The target is a DUF3224 domain-containing protein from Pseudomonas.

Target sequence: MTTNKKKSDARMVGTIIVNTPSSVTFTEVNATLFNSDGNNASGGFLQGGLKAWKRGKKDDAAIFIGFPAAQAGSDMKTFQYPGDFDGPSIRWVFIDKEGKHHSVNTGTITIEFGRFFSFFKGVYSFADTEGQVVRGSFDVRYVE

Starting binder sequence: EEEERRRILRLQRDALENQIDEIEEDLEEIQNAGDDSAEDREVLEEFEYFLKAFMGYLPPFDDEASKELRKRVKKVLRRVQSLLRKME

Modelled complex:
């Protein structure tokens, strides 16, 4: 049976910014929540460069920054990776425009969650496995 | 307030489905190329990590949309794992 229902255009808008080790601004952004009922989630992550994990070297960069269990609409909180990540999580990584992976060793995220997880705003900083710091900010929200 | 909550949850579910669509497109490209590059293996390992985490924490909701999403994610995960095994 063919339905008239179109594929969803659900998107996030806003930016994820890397200030260090290089200046990159992501305008193709997303957020994914684990086990969300709109008030609480078991964790989640922010993602910039939605198609960035494609084959080989490219001129596209990508970033993935996680957060642990959270309550929607809460005051801004700071979480430590990995120490505060007891549930589902994703390993943080920044892939630069040369294709170099900066995988997290330790880090922090300071994040405000909108009501029903409607937006995510804050800053992050992490050291990769080679000691290079990756640091930046984000301000992203769901739209129709 | 309940209307807004349901609307936001729907946007979040739809955004996840769009991400699964993107993963499937990338899997098609990797499979069609068939060159078993180190870059492709790294992409597949990240997809496996993401999909395993999501499968472990899918909401227990019993509605049809959630059942279909769970089934789809499981299929995609199995496909990623099959490709990784082929590259061993």
């Amino acid at each position: 049976m063919t339905t008239n229902k179109k594929k969803s255009d659900a998107r996030m808008v806003g930016t994820i910014i890397v200030n260090t080790p290089s200046s990159v601004t992501f305008t193709e952004v997303n957020a994914t929540l684990f086990n969300s009922d709109g008030n609480n989630a078991s964790g989640g992550f922010l993602q910039g460069g939605l198609k960035a994990w494609k084959r080989g070297k490219k001129d596209d960069a990508a970033i993935f920054i996680g957060f642990p269990a959270a309550q929607a609409g809460s005051d801004m909180k700071t979480f430590q990776y990995p120490g505060d990540f007891d549930g589902p999580s994703i390993r943080w990584v920044f892939i630069d425009k040369e294709g170099k992976h900066h995988s997290v060793n330790t880090g922090t995220i300071t994040i405000e969650f909108g009501r029903f997880f409607s937006f995510f705003k804050g800053v992050y900083s992490f050291a990769d496995t080679e000691g290079q710091v990756v640091r930046g900010s984000f301000d992203v929200r769901y739209v129709e | 307030e309940e209307e807004e909550r349901r609307r936001i949850l729907r946007l979040q579910r739809d955004a996840l489905e769009n991400q699964i669509d993107e993963i499937e497109e990338d899997l098609e490209e990797i499979q069609n190329a068939g060159d078993d590059s180190a870059e492709d293996r790294e992409v597949l390992e990240e997809f496996e990590y993401f999909l395993k985490a999501f499968m472990g924490y899918l909401p227990p909701f019993d509605d049809e949309a959630s059942k279909e999403l769970r089934k789809r994610v499981k299929k995609v995960l199995r496909r990623v794992q099959s490709l990784l095994r082929k590259m061993e």

All structures and outcomes here were computed rather than measured, so every effect on binding is a prediction.

Round 1 made A15→V in the binder's first helix, where alanine had only grazed target A10, N30 and Y142. Following this change, the target was predicted to be bound better than by the starting design. Valine packed against target A10, R11 and Y142, probably filling space that a methyl group could not, and binder D26 gained a salt bridge to target K54. This became the baseline.

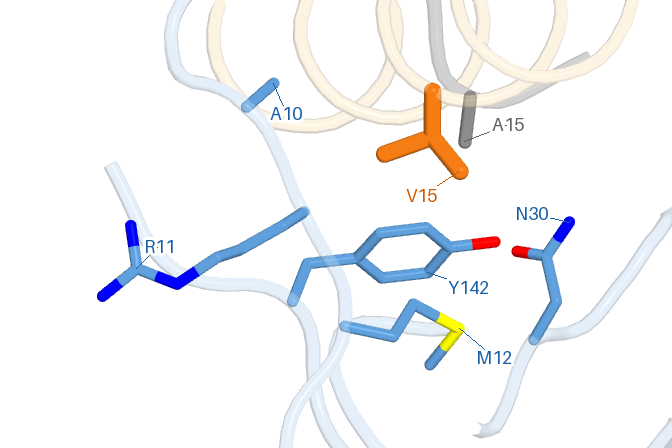
A15→V beside target A10, R11 and Y142, with the old side chain gray, the new one orange and target residues blue. Each close-up shows one of several predicted models, with close polar atoms joined by dashes; the description keeps to bonds found in a majority of the models.

Round 2 tried Q12→D/E29→N/F54→H/A65→M. In the first helix, Q12 had hydrogen-bonded to the backbone of target F116 and F117 and packed on L33 and Y142, while E29 brushed target R55. F54, in the second helix, had rested on target T32, and A65, in the third, had no lasting contact. The set seemed to diminish predicted affinity greatly and was dropped. Histidine stayed on target T32, but aspartate retained only Y142. Being shorter and unable to donate hydrogen bonds, it plausibly could not replace glutamine, though the change was not isolated.

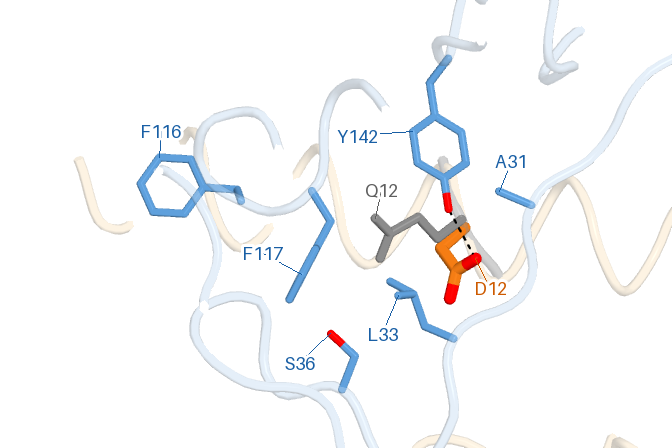
Q12→D with target L33, F116, F117 and Y142.

Round 3 made D14→E at a first-helix position that packed against and hydrogen-bonded to target S8. Modelled binding was essentially unaffected, and the baseline stood. Glutamate kept both interactions, suggesting room for an acid of either length.

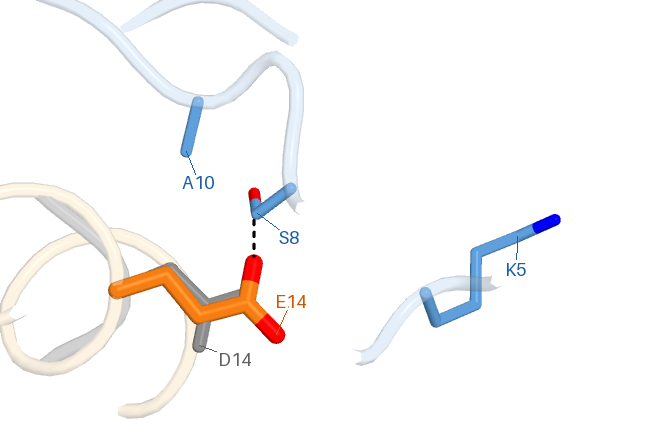
D14→E near target K5, S8 and A10.

Round 4 combined I8→L/L11→D/Y57→H/A65→R. In the first helix, I8 had packed on target F116 and S118, and L11 on target A10, Y142 and E144. Y57, in the second, had lain against target F34 and P88 with a backbone hydrogen bond to N35, while A65 made no contact. This variant's affinity was estimated to be far lower than the baseline's, and it was discarded. Leucine preserved the packing at position 8, but D11 lost target E144, H57 lost the backbone bond, and binder Q12 let go of the target backbone. An acid in place of a packed leucine was one possible cause among several.

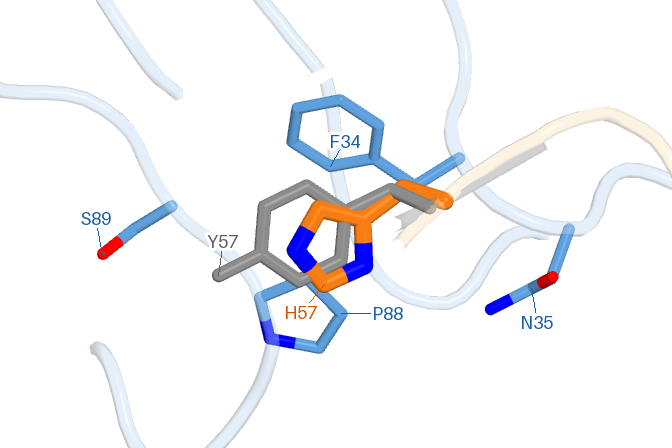
Y57→H with target F34, N35 and P88.

Round 5 tested E1→I/R5→L/D14→V near the binder's N-terminus. E1 had formed a salt bridge with target R115, R5 had bonded to the backbone of target D37 and packed on F116, and D14 had bonded to target S8. With these changes, the target was expected to be bound worse, so the baseline stayed. I1 made only glancing contact, L5 packed on target G38 and F116, and V14 on S8 and A10. The added packing apparently did not repay the lost polar interactions.

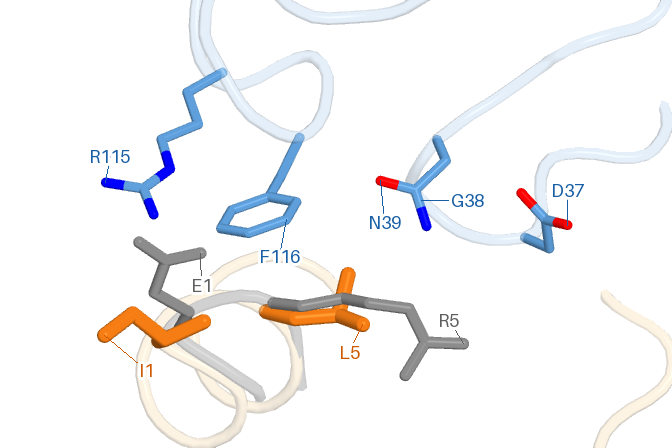
R5→L and E1→I near target D37, G38, R115 and F116.

Round 6 introduced L9→F/A33→S/F50→Q. In the first helix, L9 had packed on target D37 and G38, and A33 had skimmed target R55. F50, in the second, had packed on target F45 and W53. The combination seemed to leave predicted affinity intact and was not adopted. F9 made no steady contact, while S33 hydrogen-bonded to target R55 and Q50 to target Q47. The new bonds may have offset the lost packing.

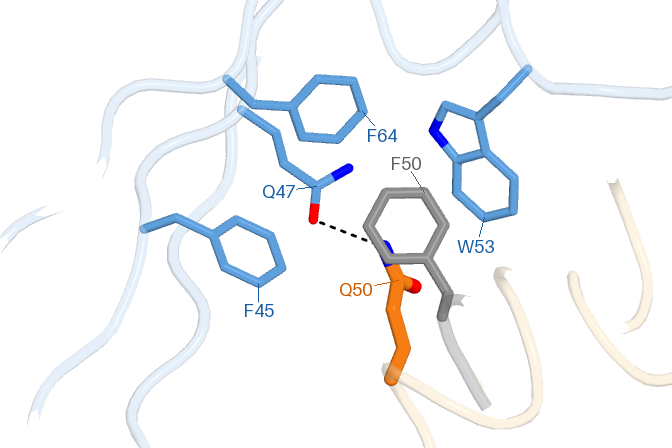
F50→Q among target F45, Q47, W53 and F64.

Round 7 made E17→P/A33→E/E46→I/Y57→F. E17, in the first helix, had no stable partner, and A33 lay at the edge of target R55. E46, in the second helix, had packed on target W53, and Y57 had engaged target F34, N35 and P88. Computed binding improved, and all four changes were carried forward. The binder shifted on the target, with I46 against target F64, F57 just reaching S36, and neither P17 nor E33 in steady contact. Binder Q19, E22 and E39 gained packing on target N30, L50 and H101, respectively. Isoleucine should suit an aromatic surface better than glutamate, but the shift prevented crediting any one change.

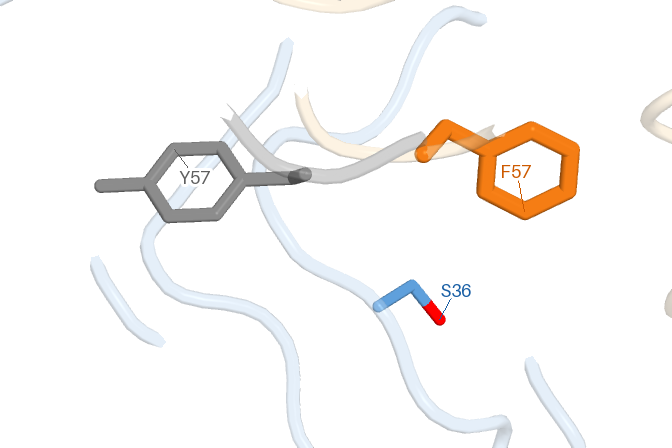
Y57→F near target S36, with the old binder laid onto the new pose.

Round 8 made R7→N, replacing a first-helix arginine that formed a salt bridge with target E144. The variant's affinity was estimated to be much lower than the baseline's, and arginine was retained. Asparagine, short and neutral, found no partner. Binder E42 also lost its bond to target S103, and binder Y49 its hold on target S89, so the cost may have extended beyond the charge pair.

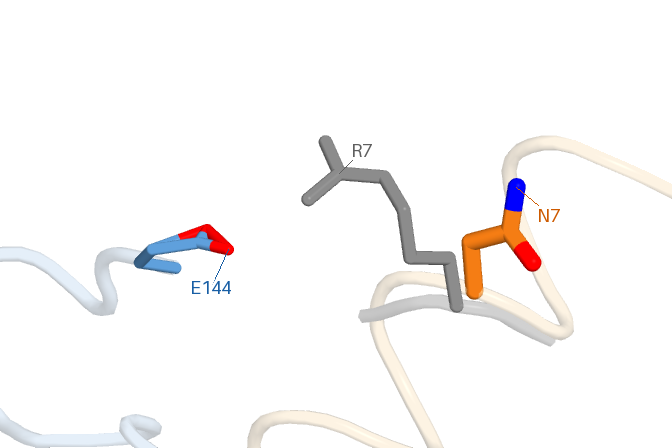
R7→N and target E144.

Round 9 tried E33→R toward the far end of the first helix, where glutamate had no steady contact. Following this reversal of charge, the target was predicted to be bound about as well as by the baseline, which was kept. Arginine came close to the like-charged target R55, while binder E25 gained a salt bridge to target K51. The effects may have cancelled, or the position may simply have mattered little.

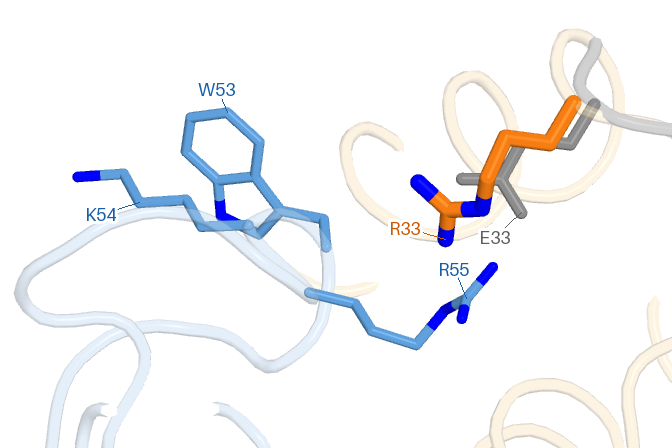
E33→R near target W53, K54 and R55.

Round 10 tested L11→D alone, at the leucine packed on target A10, Y142 and E144. It seemed to diminish modelled affinity sharply and was rejected. Aspartate only grazed target A10, Y142 and V143, and its neighbors loosened too: binder R7 lost target E144, Q12 lost the backbone of target F117, and V15 lost target Y142. A short acid probably fitted poorly against an aromatic ring and beside another acid. This change could therefore have accounted for much of the loss in round 4.

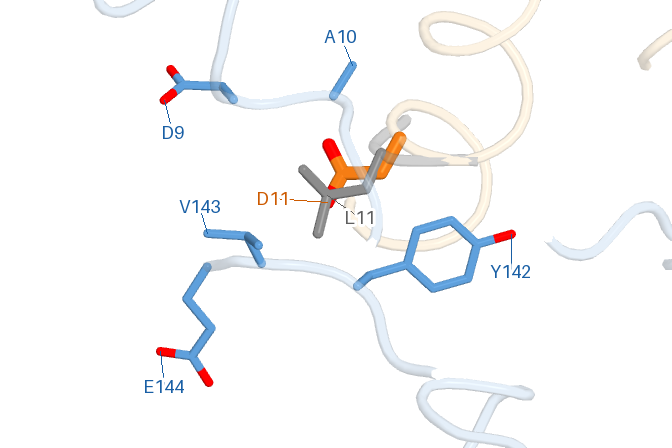
L11→D with target A10, Y142, V143 and E144.

Round 11 combined E4→Q/L9→V/F54→P/D63→N. Binder E4, L9 and F54 had packed on target F116, D37 and T32, respectively, while D63, in a loop, had no lasting contact. Predicted binding suffered badly, and the baseline held. Q4 stayed on target F116, but V9, P54 and N63 had no steady partners. Since position 9 had lost its contacts without a net penalty in round 6, proline was the likelier problem, as it may have distorted the second helix.

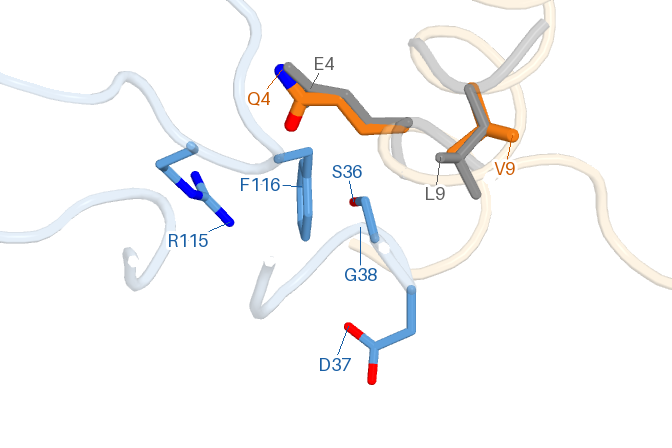
E4→Q and L9→V near target D37, R115 and F116.

Round 12 made P60→S at the end of the second helix, where proline had no steady contact with the target. This variant's affinity was estimated to be higher, and it became the baseline. Serine made no contact either, so local interactions did not explain the gain. Elsewhere, binder D14 regained a hydrogen bond to target S8, and binder E22 and E25 formed salt bridges with target K51. Binder R7 lost its bridge to target E144, suggesting that this pair alone did not explain round 8.

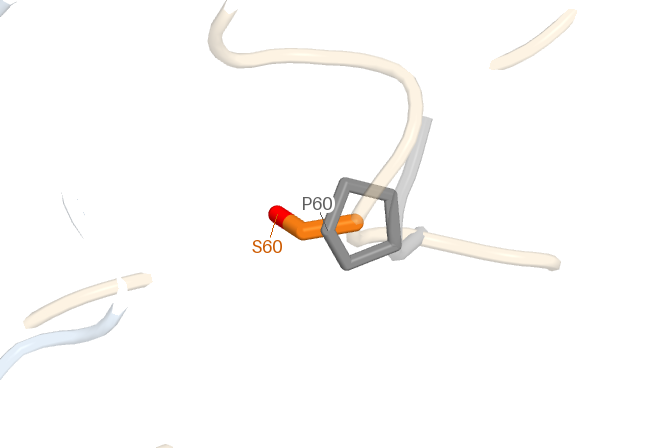
P60→S, with no target residue close enough to be drawn.

Round 13 tried R5→L/V43→N/F54→S. R5 had engaged the backbone of target D37 and the side chain of F116, while second-helix V43 and F54 had packed on target A52 and T32. After these changes, the target was expected to be bound far worse, and none was kept. L5 again lay on target G38 and F116 without the hydrogen bond, N43 only brushed W53 and R55, and S54 lost contact. Binder Q12 also released the backbone of target F117. Weaker anchoring on both helices may have added up.

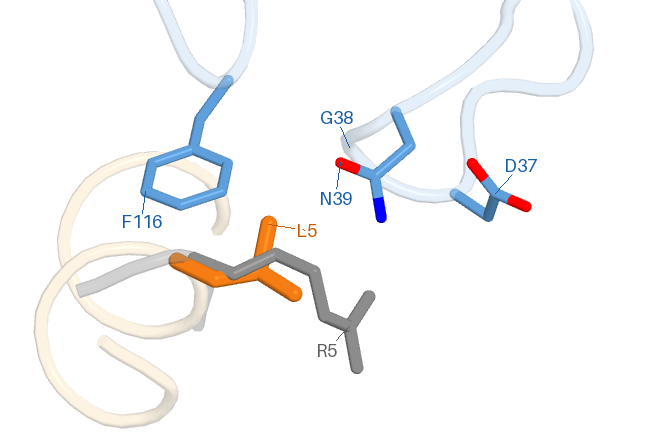
R5→L near target D37, G38 and F116.

Round 14 made D14→W/Q19→T/D40→M. In the first helix, D14 had hydrogen-bonded to target S8, and Q19 to target N30 and Q47. D40, in the second, had bonded to target W53 and formed a salt bridge with R55. The set seemed to diminish computed affinity substantially and was dropped. W14 packed on target K7 instead, T19 reached only N30, and M40 merely skimmed W53 and R55. Each change gave up a polar interaction, so the penalty may have been shared.

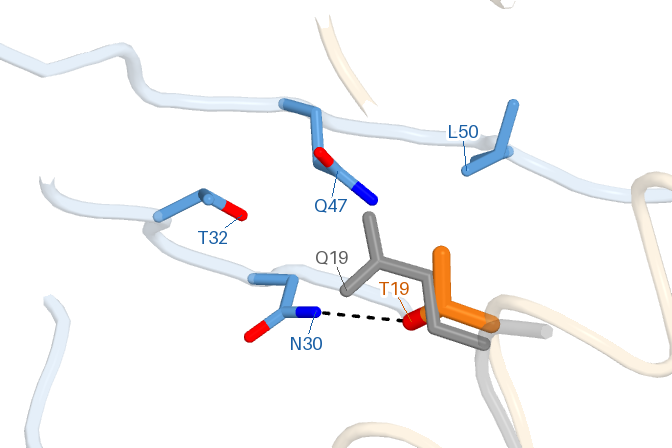
Q19→T with target N30, T32, Q47 and L50.

Round 15 introduced E28→D/Y49→F/F50→K. E28, in the first helix, had no stable contact. In the second, Y49 had packed on target S89 and I90, and F50 on target F45, Q47 and F64. Modelled binding improved, and this became the baseline. D28 still had no partner, but F49 added target F45 and P88 to its packing. K50 lay along target T32 and F45 and hydrogen-bonded to N30 and Q47, while binder Q19 gave up its bond to Q47. Losing the hydroxyl may have let the ring settle into a nonpolar patch, and lysine plausibly suited a mixed surface through its hydrocarbon stem and charged tip. Neither was tested alone.

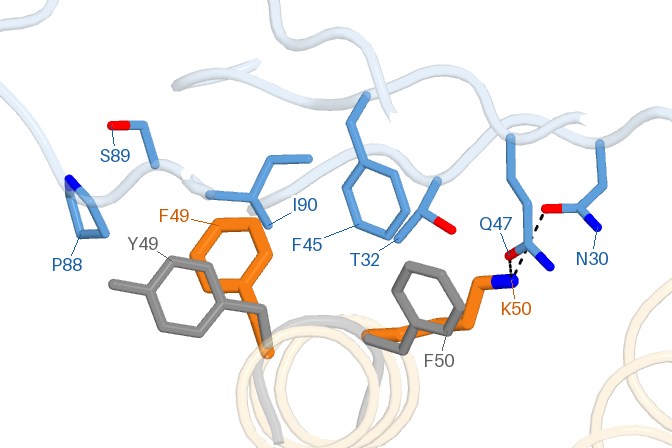
F50→K and Y49→F with target N30, T32, F45, Q47, P88 and I90.

Round 16 combined E1→V/V15→S/I46→F/A53→E. E1 had paired with target R115, and V15 had packed on target A10, R11 and Y142. In the second helix, I46 had sat against target F45, F64 and I90, and A53 against target F34. The variant's affinity was estimated to be far below the baseline's, so it was set aside. V1 and S15 made only faint contact, whereas F46 kept the same partners and E53 added a bond to the backbone of target N35. The lost salt bridge and valine packing were plausible causes, the latter consistent with round 1.

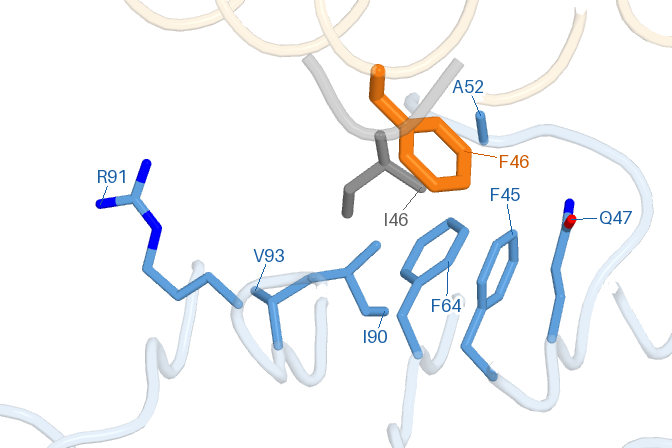
I46→F among target F45, F64 and I90.

Round 17 tested D14→E/V43→A/K50→M. D14 had packed on target S8, V43 had only grazed target I95 and H101, and K50 had bonded to target N30 and Q47 while lying on T32 and F45. Following these changes, the target was predicted to be bound far worse, and the baseline remained. E14 packed on target S8 and A10, and A43 on W53. M50 kept only target F45, and binder I46 lost target F45 and I90. As D14→E had been neutral earlier, the loss of lysine's hydrogen bonds was the leading explanation, although V43→A could have contributed.

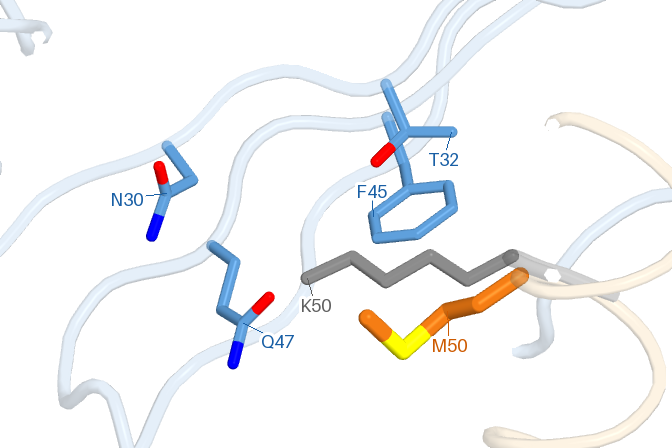
K50→M with target N30, T32, F45 and Q47.

The best design overall came from round 15 and carried A15→V/E17→P/E28→D/A33→E/E46→I/Y49→F/F50→K/Y57→F/P60→S. Its interface was modelled with confidence, and its predicted binding was far better than that of the starting design.

Final binder sequence: EEEERRRILRLQRDVLPNQIDEIEEDLDEIQNEGDDSAEDREVLEIFEFKLKAFMGFLPSFDDEASKELRKRVKKVLRRVQSLLRKME

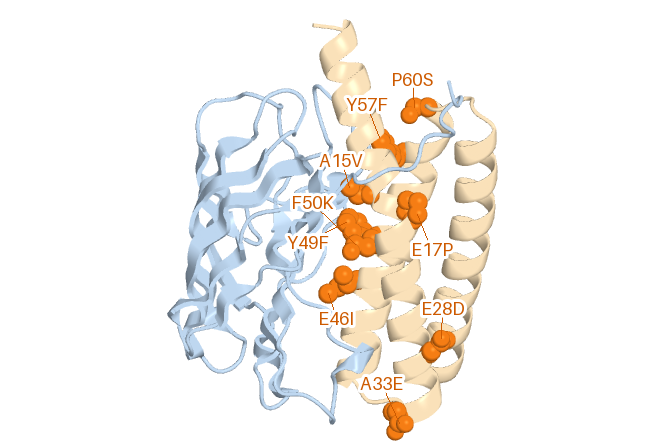
The final complex, with the target pale blue, the binder pale orange and the side chains that differ from the start as orange spheres.

The predictions favored a binder that engaged this target with two helices. On the first, the clearest preferences were for hydrophobic packing around target Y142, with leucine at binder position 11 and valine at 15, and for arginine over asparagine at 7, although its salt bridge did not persist. Combined changes also supported keeping Q12 and R5, which donated hydrogen bonds to the target backbone at F116, F117 and D37, and an acid at position 1 facing target R115.

On the second helix, the favored arrangement put isoleucine at 46 and phenylalanine at 49 against the nonpolar patch of target F45, F64, P88 and I90. Position 50 fared best with lysine, which reached target N30 and Q47, while an acid at 40 paired with target R55. These preferences all came from grouped changes and were less certain. Position 14 accepted either acid, and 33 tolerated either charge. The predictions argued against aspartate at 11, and more tentatively against aspartate at 12, serine at 15, replacing F54, and trading well-placed hydrogen bonds or salt bridges for hydrophobic bulk.